# Mutations in a minibinder against a DUF3052 domain-containing protein

The target was a DUF3052 domain-containing protein from Pseudomonadota.

Target sequence: MNEKTVADKMFLRTAKSMLVLNGQVNPNVAAQMPAEIVKEGDGPFDVILMFCMHRKDLEHYFDIAKRKLGEKGSLWIAYLKQTASKATDINRDSINAYAKENGITGVAMISIDGDWSALRLKRIEI

Starting binder sequence: MEVESEEDFVEYYVEYYSENYDLSEEELEEVEEWAYEVYEEIKEEDGEEDLEGAFRFFLSFVQ

Predicted complex (target, then binder):
């Protein structure tokens, strides 16, 4: 089994700008993001990665991400797996349901490590 | 519902990446490996005895 970085799984080689939200809860994974594209500011961003442990995190950072995400951008929501020892009040299904209510839907999923996975989400076009 | 097996899930996962990214042959093989990882994670979270549960997440992508 080959190990790949999270950045490889996220196909970041085409991204020009990226925002990382709440990275302090998983500093090891946050540090793997390509520093040359990680930026601050109002956006729009090609990619936003937000780390969520609890429903409160999801709601708070989703509002920020929705405002700053580029029209064709990818939102990645990293969350704790249900099988992780620290499973919380959100999961893959509840995160996607929340996002869909707010105009952004899941389109893919990756495994980050033993404890974390991430959903890739895109704006719903109407 | 169209996803009834591991092979169907993996096919969907690879197709999604192929349609959204310009992938080399080696990259496609890597995406297949990632698809199997995700399939196993979904199965673990939803239980081996409930394969329908394992596909619920996938079906939400297709809806």
């Amino acid at each position: 089994m080959n190990e790949k970085t999270v950045a490889d799984k996220m196909f970041l080689r085409t991204a020009k700008s990226m925002l990382v939200l709440n990275g302090q809860v998983n500093p090891n994974v946050a540090a793997q993001m390509p520093a040359e594209i990680v930026k601050e500011g109002d956006g729009p961003f090609d990619v936003i990665l937000m780390f969520c442990m609890h429903r409160k995190d999801l709601e708070h950072y989703f509002d920020i991400a929705k405002r700053k995400l580029g029209e064709k951008g990818s939102l990645w929501i990293a969350y704790l797996k249900q099988t992780a020892s620290k499973a919380t009040d959100i999961n893959r299904d509840s995160i996607n349901a929340y996002a869909k209510e707010n105009g952004i839907t899941g389109v893919a999923m990756i495994s980050i490590d033993g404890d974390w996975s991430a959903l890739r989400l895109k704006r719903i076009e109407i | 519902m169209e996803v009834e097996s591991e092979e169907d899930f993996v096919e969907y996962y690879v197709e999604y990446y192929s349609e959204n990214y310009d992938l080399s042959e080696e990259e496609l093989e890597e995406v297949e490996e990632w698809a199997y990882e995700v399939y196993e994670e979904i199965k673990e979270e939803d239980g081996e005895e409930d394969l329908e549960g394992a596909f619920r997440f996938f079906l939400s992508f297709v809806q």

Every structure and binding effect described here was predicted by computation, not measured.

## F61V

Phe61, in the binder's third helix, lay against the target's Gly106, Val107 and Ala108. Replacing it with valine had a neutral predicted effect, and the starting design was retained. Val61 no longer reached Ala108, but the binder's Phe58 took over that contact and its Phe57 met the target's Asn96, which may have compensated.

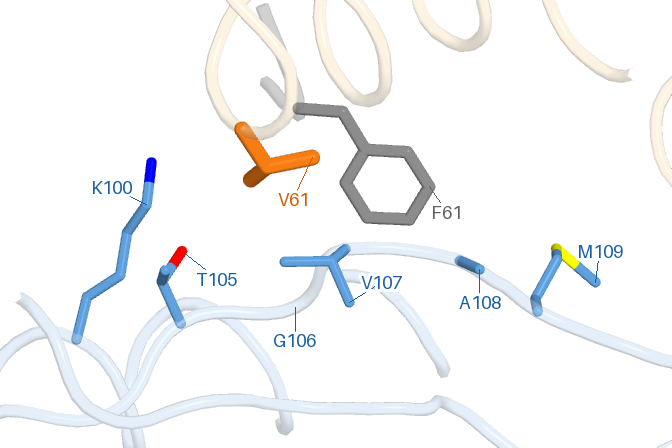
F61V beside target Gly106, Val107 and Ala108, with the old side chain gray, the new one orange and target residues blue. Dashes in these pictures mark polar contacts in a single prediction; the text counts only contacts that most of the models share.

## V38P

The binder's Val38, in helix 2, rested on the target's Met109 and Ile110. With proline there, the predicted effect was negative. The variant could not be placed reliably on the target. Proline lacks the amide hydrogen needed for helical hydrogen bonding, so it probably distorted the helix at a hydrophobic contact.

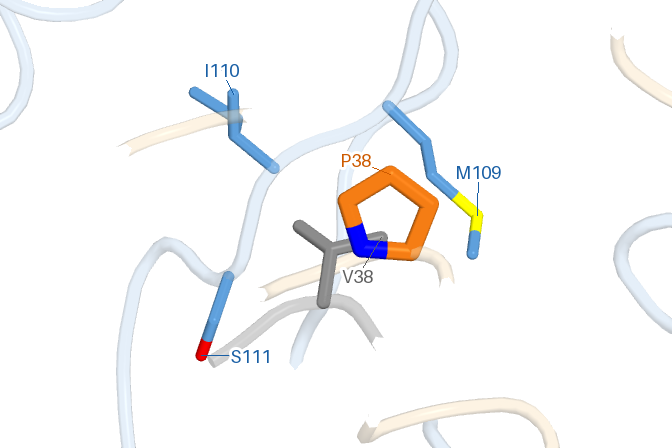
V38P with target Met109, Ile110 and Ser111.

## E44T

Further along binder helix 2, Glu44 only grazed the target's Thr83. The predicted effect of threonine was neutral, and it was not adopted. Its contacts were uncertain, as no dependable binding orientation emerged, but the glutamate seemed to contribute little.

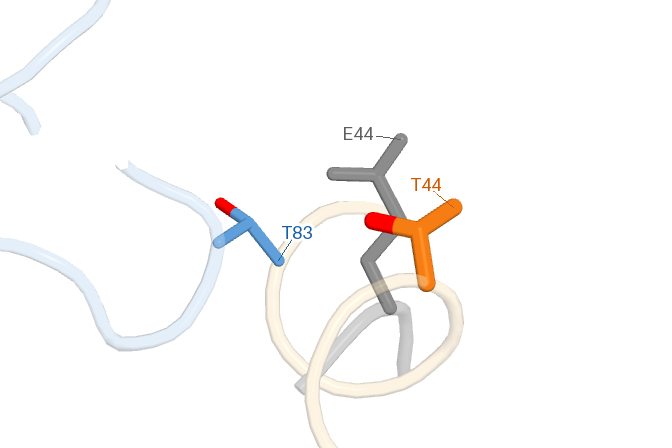
E44T near target Thr83, with the variant laid onto the earlier design's pose.

## E27Q/V31L/F61W

This variant changed the binder's Glu27, salt-bridged to target Arg13; Val31, against target Phe11; and Phe61, on target Gly106 to Ala108. Together the mutations had a negative predicted effect, and the binder's position became uncertain. Losing the charge pair or crowding the interface with larger side chains could each have been responsible.

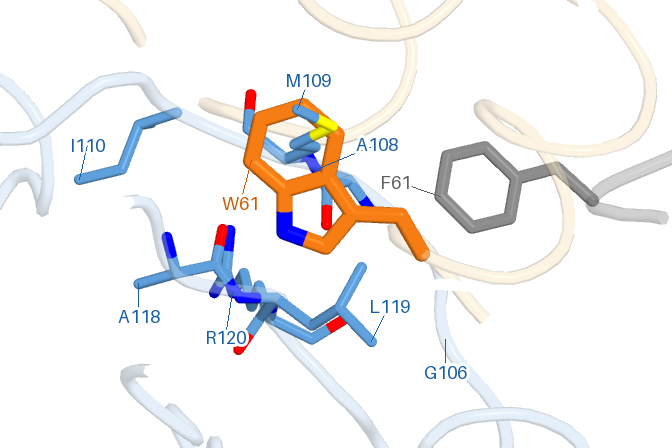
F61W overlaid on the earlier design's pose, near target Gly106, Ala108, Met109 and Leu119.

## Y16F/Y21W/E44K

The binder's Tyr16 and Tyr21 both hydrogen-bonded to target Arg120. Tyr16 also lay on target Val107 and Ala108, and Tyr21 on Phe11 and Arg120, while binder Glu44 brushed Thr83. The predicted effect of changing all three was neutral, so none was kept. Phe16 still met Ala108, Trp21 met Phe11 and Lys44 skimmed Thr83. Both hydrogen bonds disappeared, suggesting that they were dispensable or that their loss was offset.

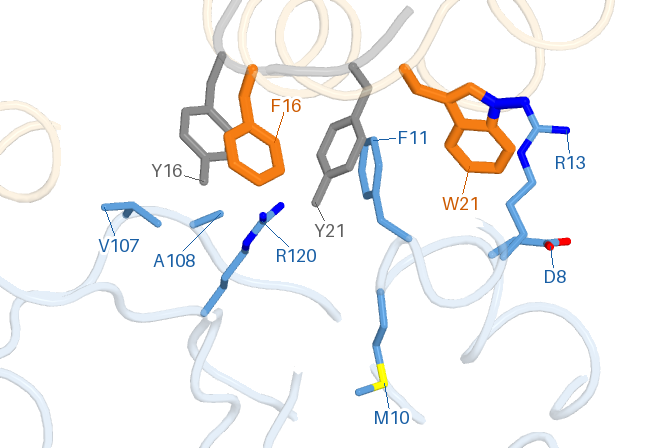
Y16F and Y21W with target Phe11, Val107, Ala108 and Arg120.

## Y13R/E27L/F57D

In the binder, Tyr13 hydrogen-bonded to the backbone of target Met109, Glu27 paired with target Arg13, and Phe57 sat against target Arg92, Met109 and Leu119. Mutating them gave a negative predicted effect and no trustworthy complex. Putting a charged aspartate in a largely hydrophobic site was a plausible cost, though the other mutations also removed interacting groups.

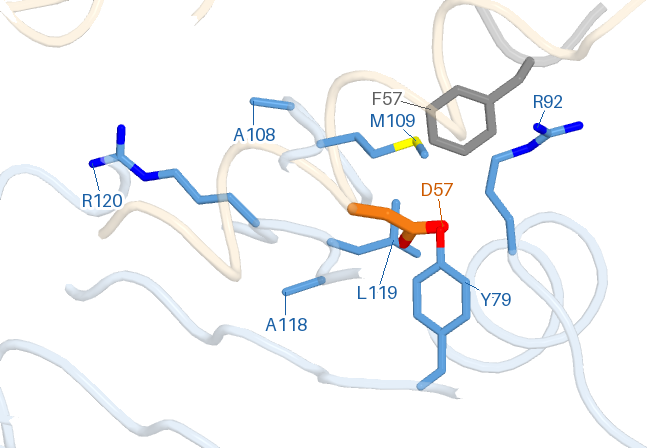
F57D superposed on the earlier design's pose, with target Arg92, Met109 and Leu119.

## N20D

Asn20, at the end of binder helix 1, had no consistent partner on the target. Aspartate had a positive predicted effect, and this variant became the best design so far. Asp20 formed salt bridges with the target's Arg120 and Lys122, and binder Tyr17 gained contact with target Ala108. The likely benefit was a negative charge beside two basic residues, with almost no change in size.

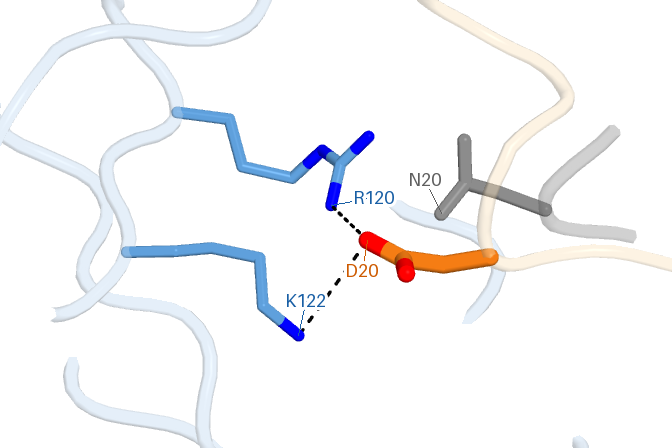
N20D with target Arg120 and Lys122.

## E2V/Y16L/D22E

The binder's loop residues Glu2 and Asp22 made no lasting target contact, and its Tyr16 now only brushed target Val107 and Arg120. The predicted effect was positive, and all three mutations were carried forward with N20D. Val2 stayed clear of the target, Leu16 made the same faint contacts as the tyrosine, and Glu22 just reached target Arg13, while binder Tyr17 left Ala108. These contacts did not explain the gain, and no single mutation could be credited.

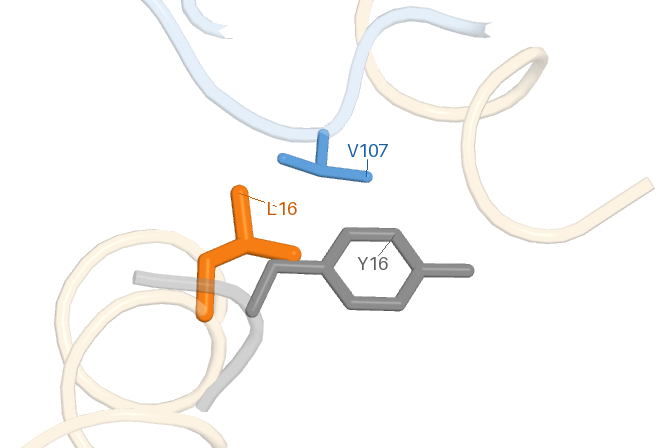
Y16L beside target Val107.

## Y13W

Tyr13, in binder helix 1, leaned on target Met109 and hydrogen-bonded to its backbone. For tryptophan, the predicted effect was negative. Trp13 touched target Ala108 and Met109 but made no hydrogen bond, and binder Glu27 lost contact with target Phe11. A larger ring apparently could not replace a hydroxyl that satisfied the backbone of a target strand.

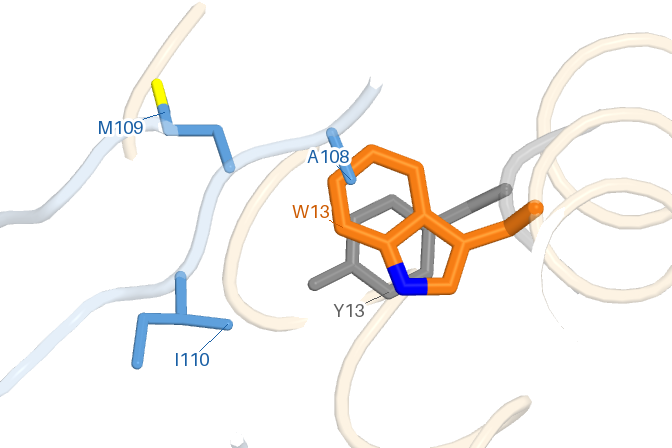
Y13W with target Ala108, Met109 and Ile110.

## F55N

Phe55, in binder helix 3, had no stable contact with the target. Exchanging it for asparagine had a large positive predicted effect, making this the best design so far.

Asn55 made no steady contact either, but the interface rearranged. Target Leu119 now met the binder's Phe61 instead of its Phe57, binder Leu16 settled on target Ala108, and the backbone of binder Ser60 hydrogen-bonded to target Asn96. Binder Glu45 lost its hydrogen bond to the target's Gln82 backbone, and binder Asp46 its salt bridge to Arg92. The mutation probably acted indirectly, by changing how helix 3 sat against the target's strands.

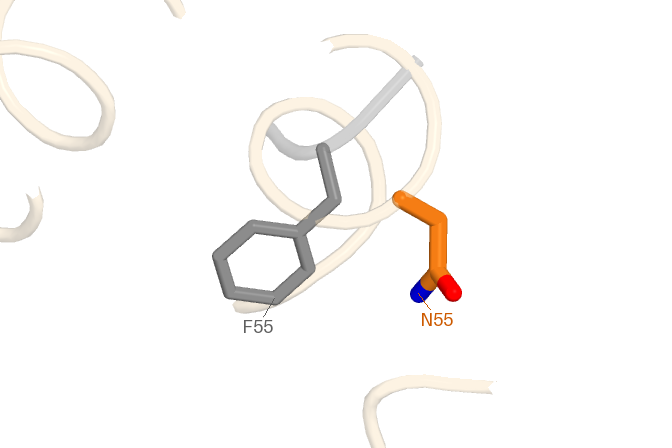
F55N, with no target residue close enough to draw.

## F61V with Asn55 in place

The binder's Phe61 now touched target Leu119 as well as Gly106, Val107 and Ala108. This time valine had a strongly negative predicted effect. Val61 reached only Gly106 and Val107, and binder Leu16 came away from Ala108. The ring had presumably become more important once it took over Leu119 from Phe57, which would explain why the same mutation was tolerated in the starting design.

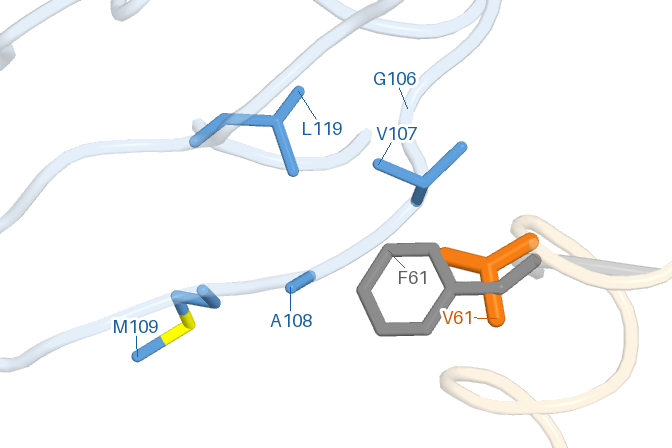
F61V with target Gly106, Val107, Ala108 and Leu119.

## K43R

Lys43, in binder helix 2, did not engage the target. The predicted effect of arginine was neutral, and lysine stayed. Arg43 found no partner either, as might be expected of a swap that preserved charge away from the interface.

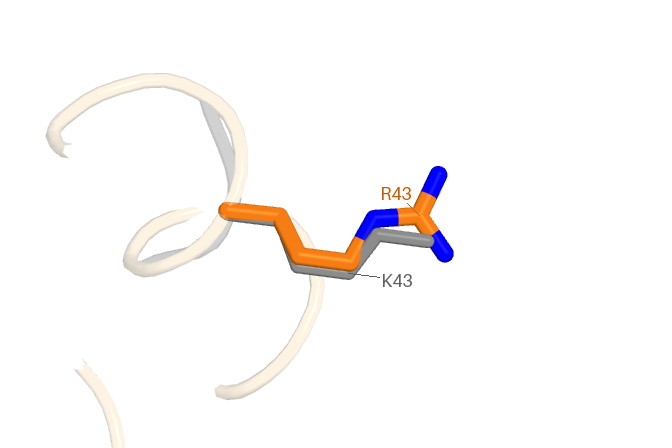
K43R, with no target residue near enough to show.

## A35G

The binder's Ala35, in the same helix, also lacked a target contact. Glycine proved neutral in its predicted effect and was not kept. It added no contact, and although glycine tends to destabilize helices, this one seemed to tolerate it.

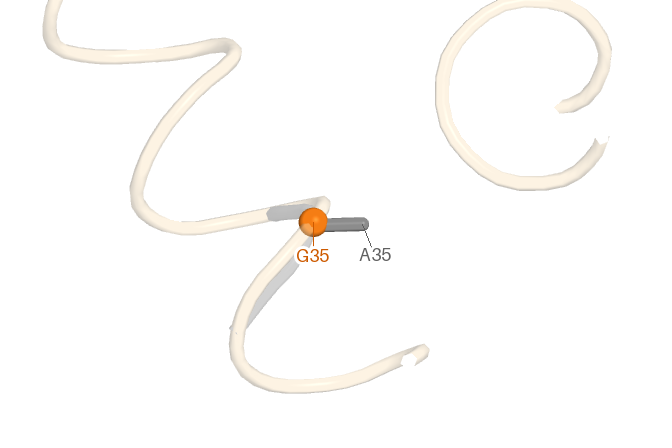
A35G, with no target residue within drawing range.

## S5T/E15R/F61V

Neither the binder's loop residue Ser5 nor Glu15 in helix 1 held the target, whereas Phe61 covered target Gly106 to Ala108 and Leu119. A large negative predicted effect followed their mutation. Thr5 and Arg15 remained unengaged, and Val61 lost Ala108 and Leu119. Binder Leu16 also left Ala108, and the backbone of binder Glu22 lost a hydrogen bond to target Arg13. New contacts from binder Glu30 to target Lys4 and from binder Val31 to target Phe11 did not compensate. F61V was the likeliest cause, given its effect alone.

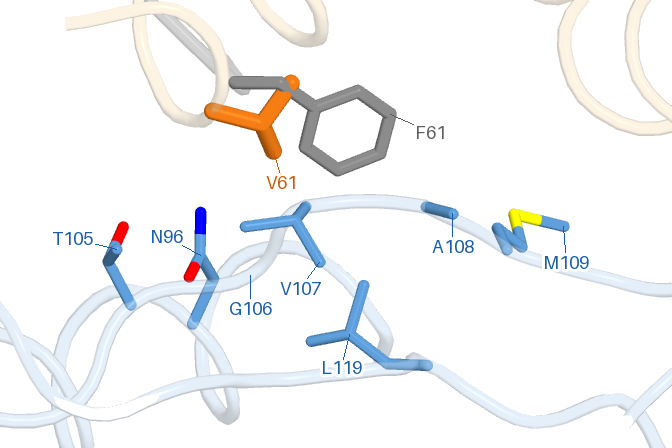
F61V from S5T/E15R/F61V, near target Gly106, Val107, Ala108 and Leu119.

## V62S

Val62, in the binder's C-terminal loop, made glancing contact with target Lys100. Serine's predicted effect was negative. Ser62 had no persistent target contact, though the loss of so faint an interaction hardly explained the result.

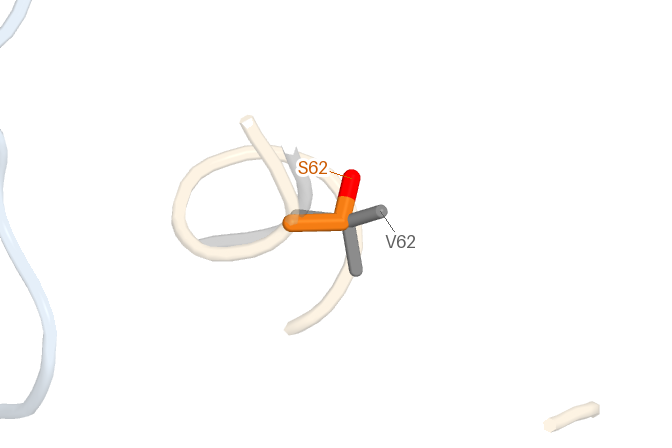
V62S, with no target residue close enough to appear.

## W34D

Trp34, in binder helix 2, lay against the target's Asp8 and Lys9. The predicted effect of aspartate was strongly negative. Asp34 still touched Lys9 and formed a salt bridge with target Lys4. Elsewhere, the backbone of binder Glu30 bonded to Lys4 and binder Val31 met target Phe11, but binder Tyr17 lost its hydrogen bond to the Lys9 backbone. The indole's broad surface was probably worth more than a new charge pair, and a carboxylate near Asp8 may have been repelled.

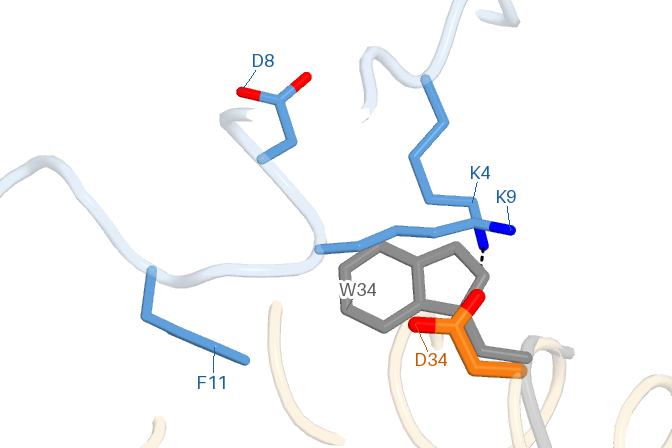
W34D with target Lys4, Asp8, Lys9 and Phe11.

## E26A

Glu26, early in binder helix 2, had no regular target partner. Alanine had a neutral predicted effect, leaving the best design so far unchanged. Ala26 made no contact either, and both residues suit a helix, so probably little was disturbed.

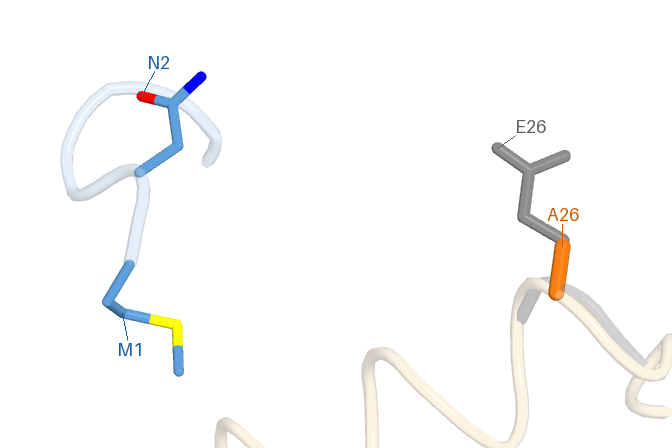
E26A with target Met1 and Asn2.

## S5T/E49T/F61V

Here two binder loop residues outside the interface, Ser5 and Glu49, changed along with Phe61, which spanned target Gly106 to Ala108 and Leu119. The predicted effect was large and negative. Neither threonine engaged the target, Val61 kept only Gly106 and Val107, and binder Leu16 lost Ala108. Binder Glu45 regained its hydrogen bond to the target's Gln82 backbone, apparently too little to offset the missing ring.

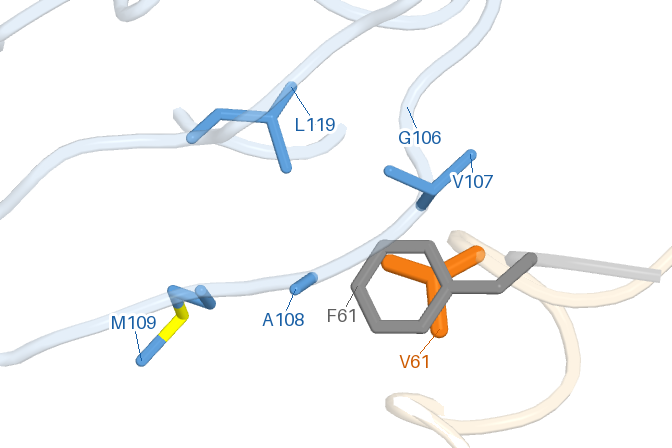
F61V from S5T/E49T/F61V, beside target Gly106 to Met109 and Leu119.

## E4R/E52S/F61V

The binder's Glu4, in a loop, and Glu52, in helix 3, had no steady target partners, unlike Phe61 on its patch around target Ala108 and Leu119. Mutating the three had a strongly negative predicted effect. Arg4 and Ser52 added no contacts, Val61 fell short of Ala108 and Leu119, and binder Leu16 slipped off Ala108, although binder Val31 gained target Phe11. The recurring losses again pointed to F61V.

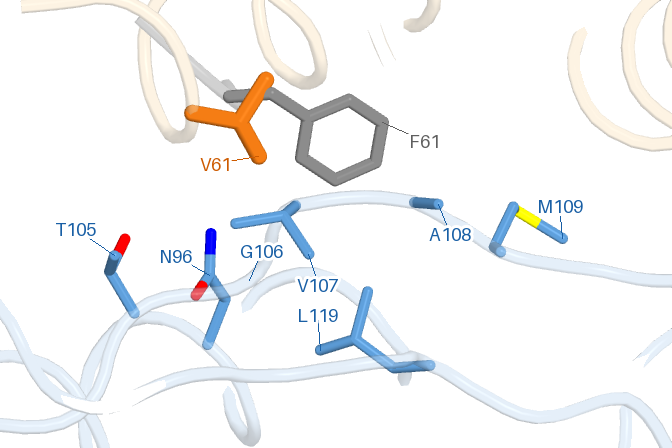
F61V from E4R/E52S/F61V, with target Asn96, Gly106, Ala108 and Leu119.

## The final design and what the target wants

The best design overall carried E2V/Y16L/N20D/D22E/F55N. Relative to the start, the predicted effect was strongly positive, and the interface was modelled with confidence.

Final binder sequence: MVVESEEDFVEYYVELYSEDYELSEEELEEVEEWAYEVYEEIKEEDGEEDLEGANRFFLSFVQ

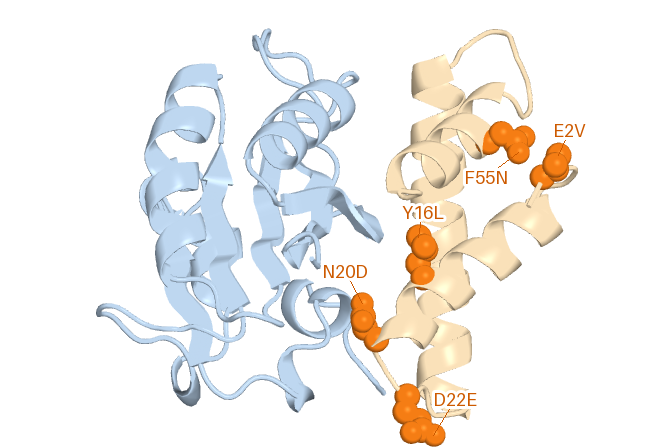
The whole final complex, with the target pale blue, the binder pale orange and side chains that differ from the start as orange spheres.

The predictions favored hydrophobic cover over the target's strand residues Gly106 to Ile110 and Leu119. The binder supplied it with Leu16, Val38, Phe57 and Phe61, while Tyr13 hydrogen-bonded to the target's Met109 backbone. At a second patch, the binder's large aromatic Trp34 covered target Asp8 and Lys9, and its Tyr17, Tyr21 and Leu23 gathered around target Phe11.

Around these patches, the models favored acidic side chains facing basic ones. The clearest case was binder Asp20 with target Arg120 and Lys122. The binder's Glu27, Glu37, Glu41 and Glu45 paired with target Arg13, Lys9, Lys81 and Arg92, respectively, though none was tested alone. Outside the interface, asparagine was much preferred to phenylalanine at binder position 55.

The predictions argued against proline at binder position 38, tryptophan at 13, aspartate at 34 and serine at 62. They also strongly disfavored shrinking Phe61 to valine once its ring reached target Leu119, so a mutation tolerated in one design should be checked again after the interface has shifted.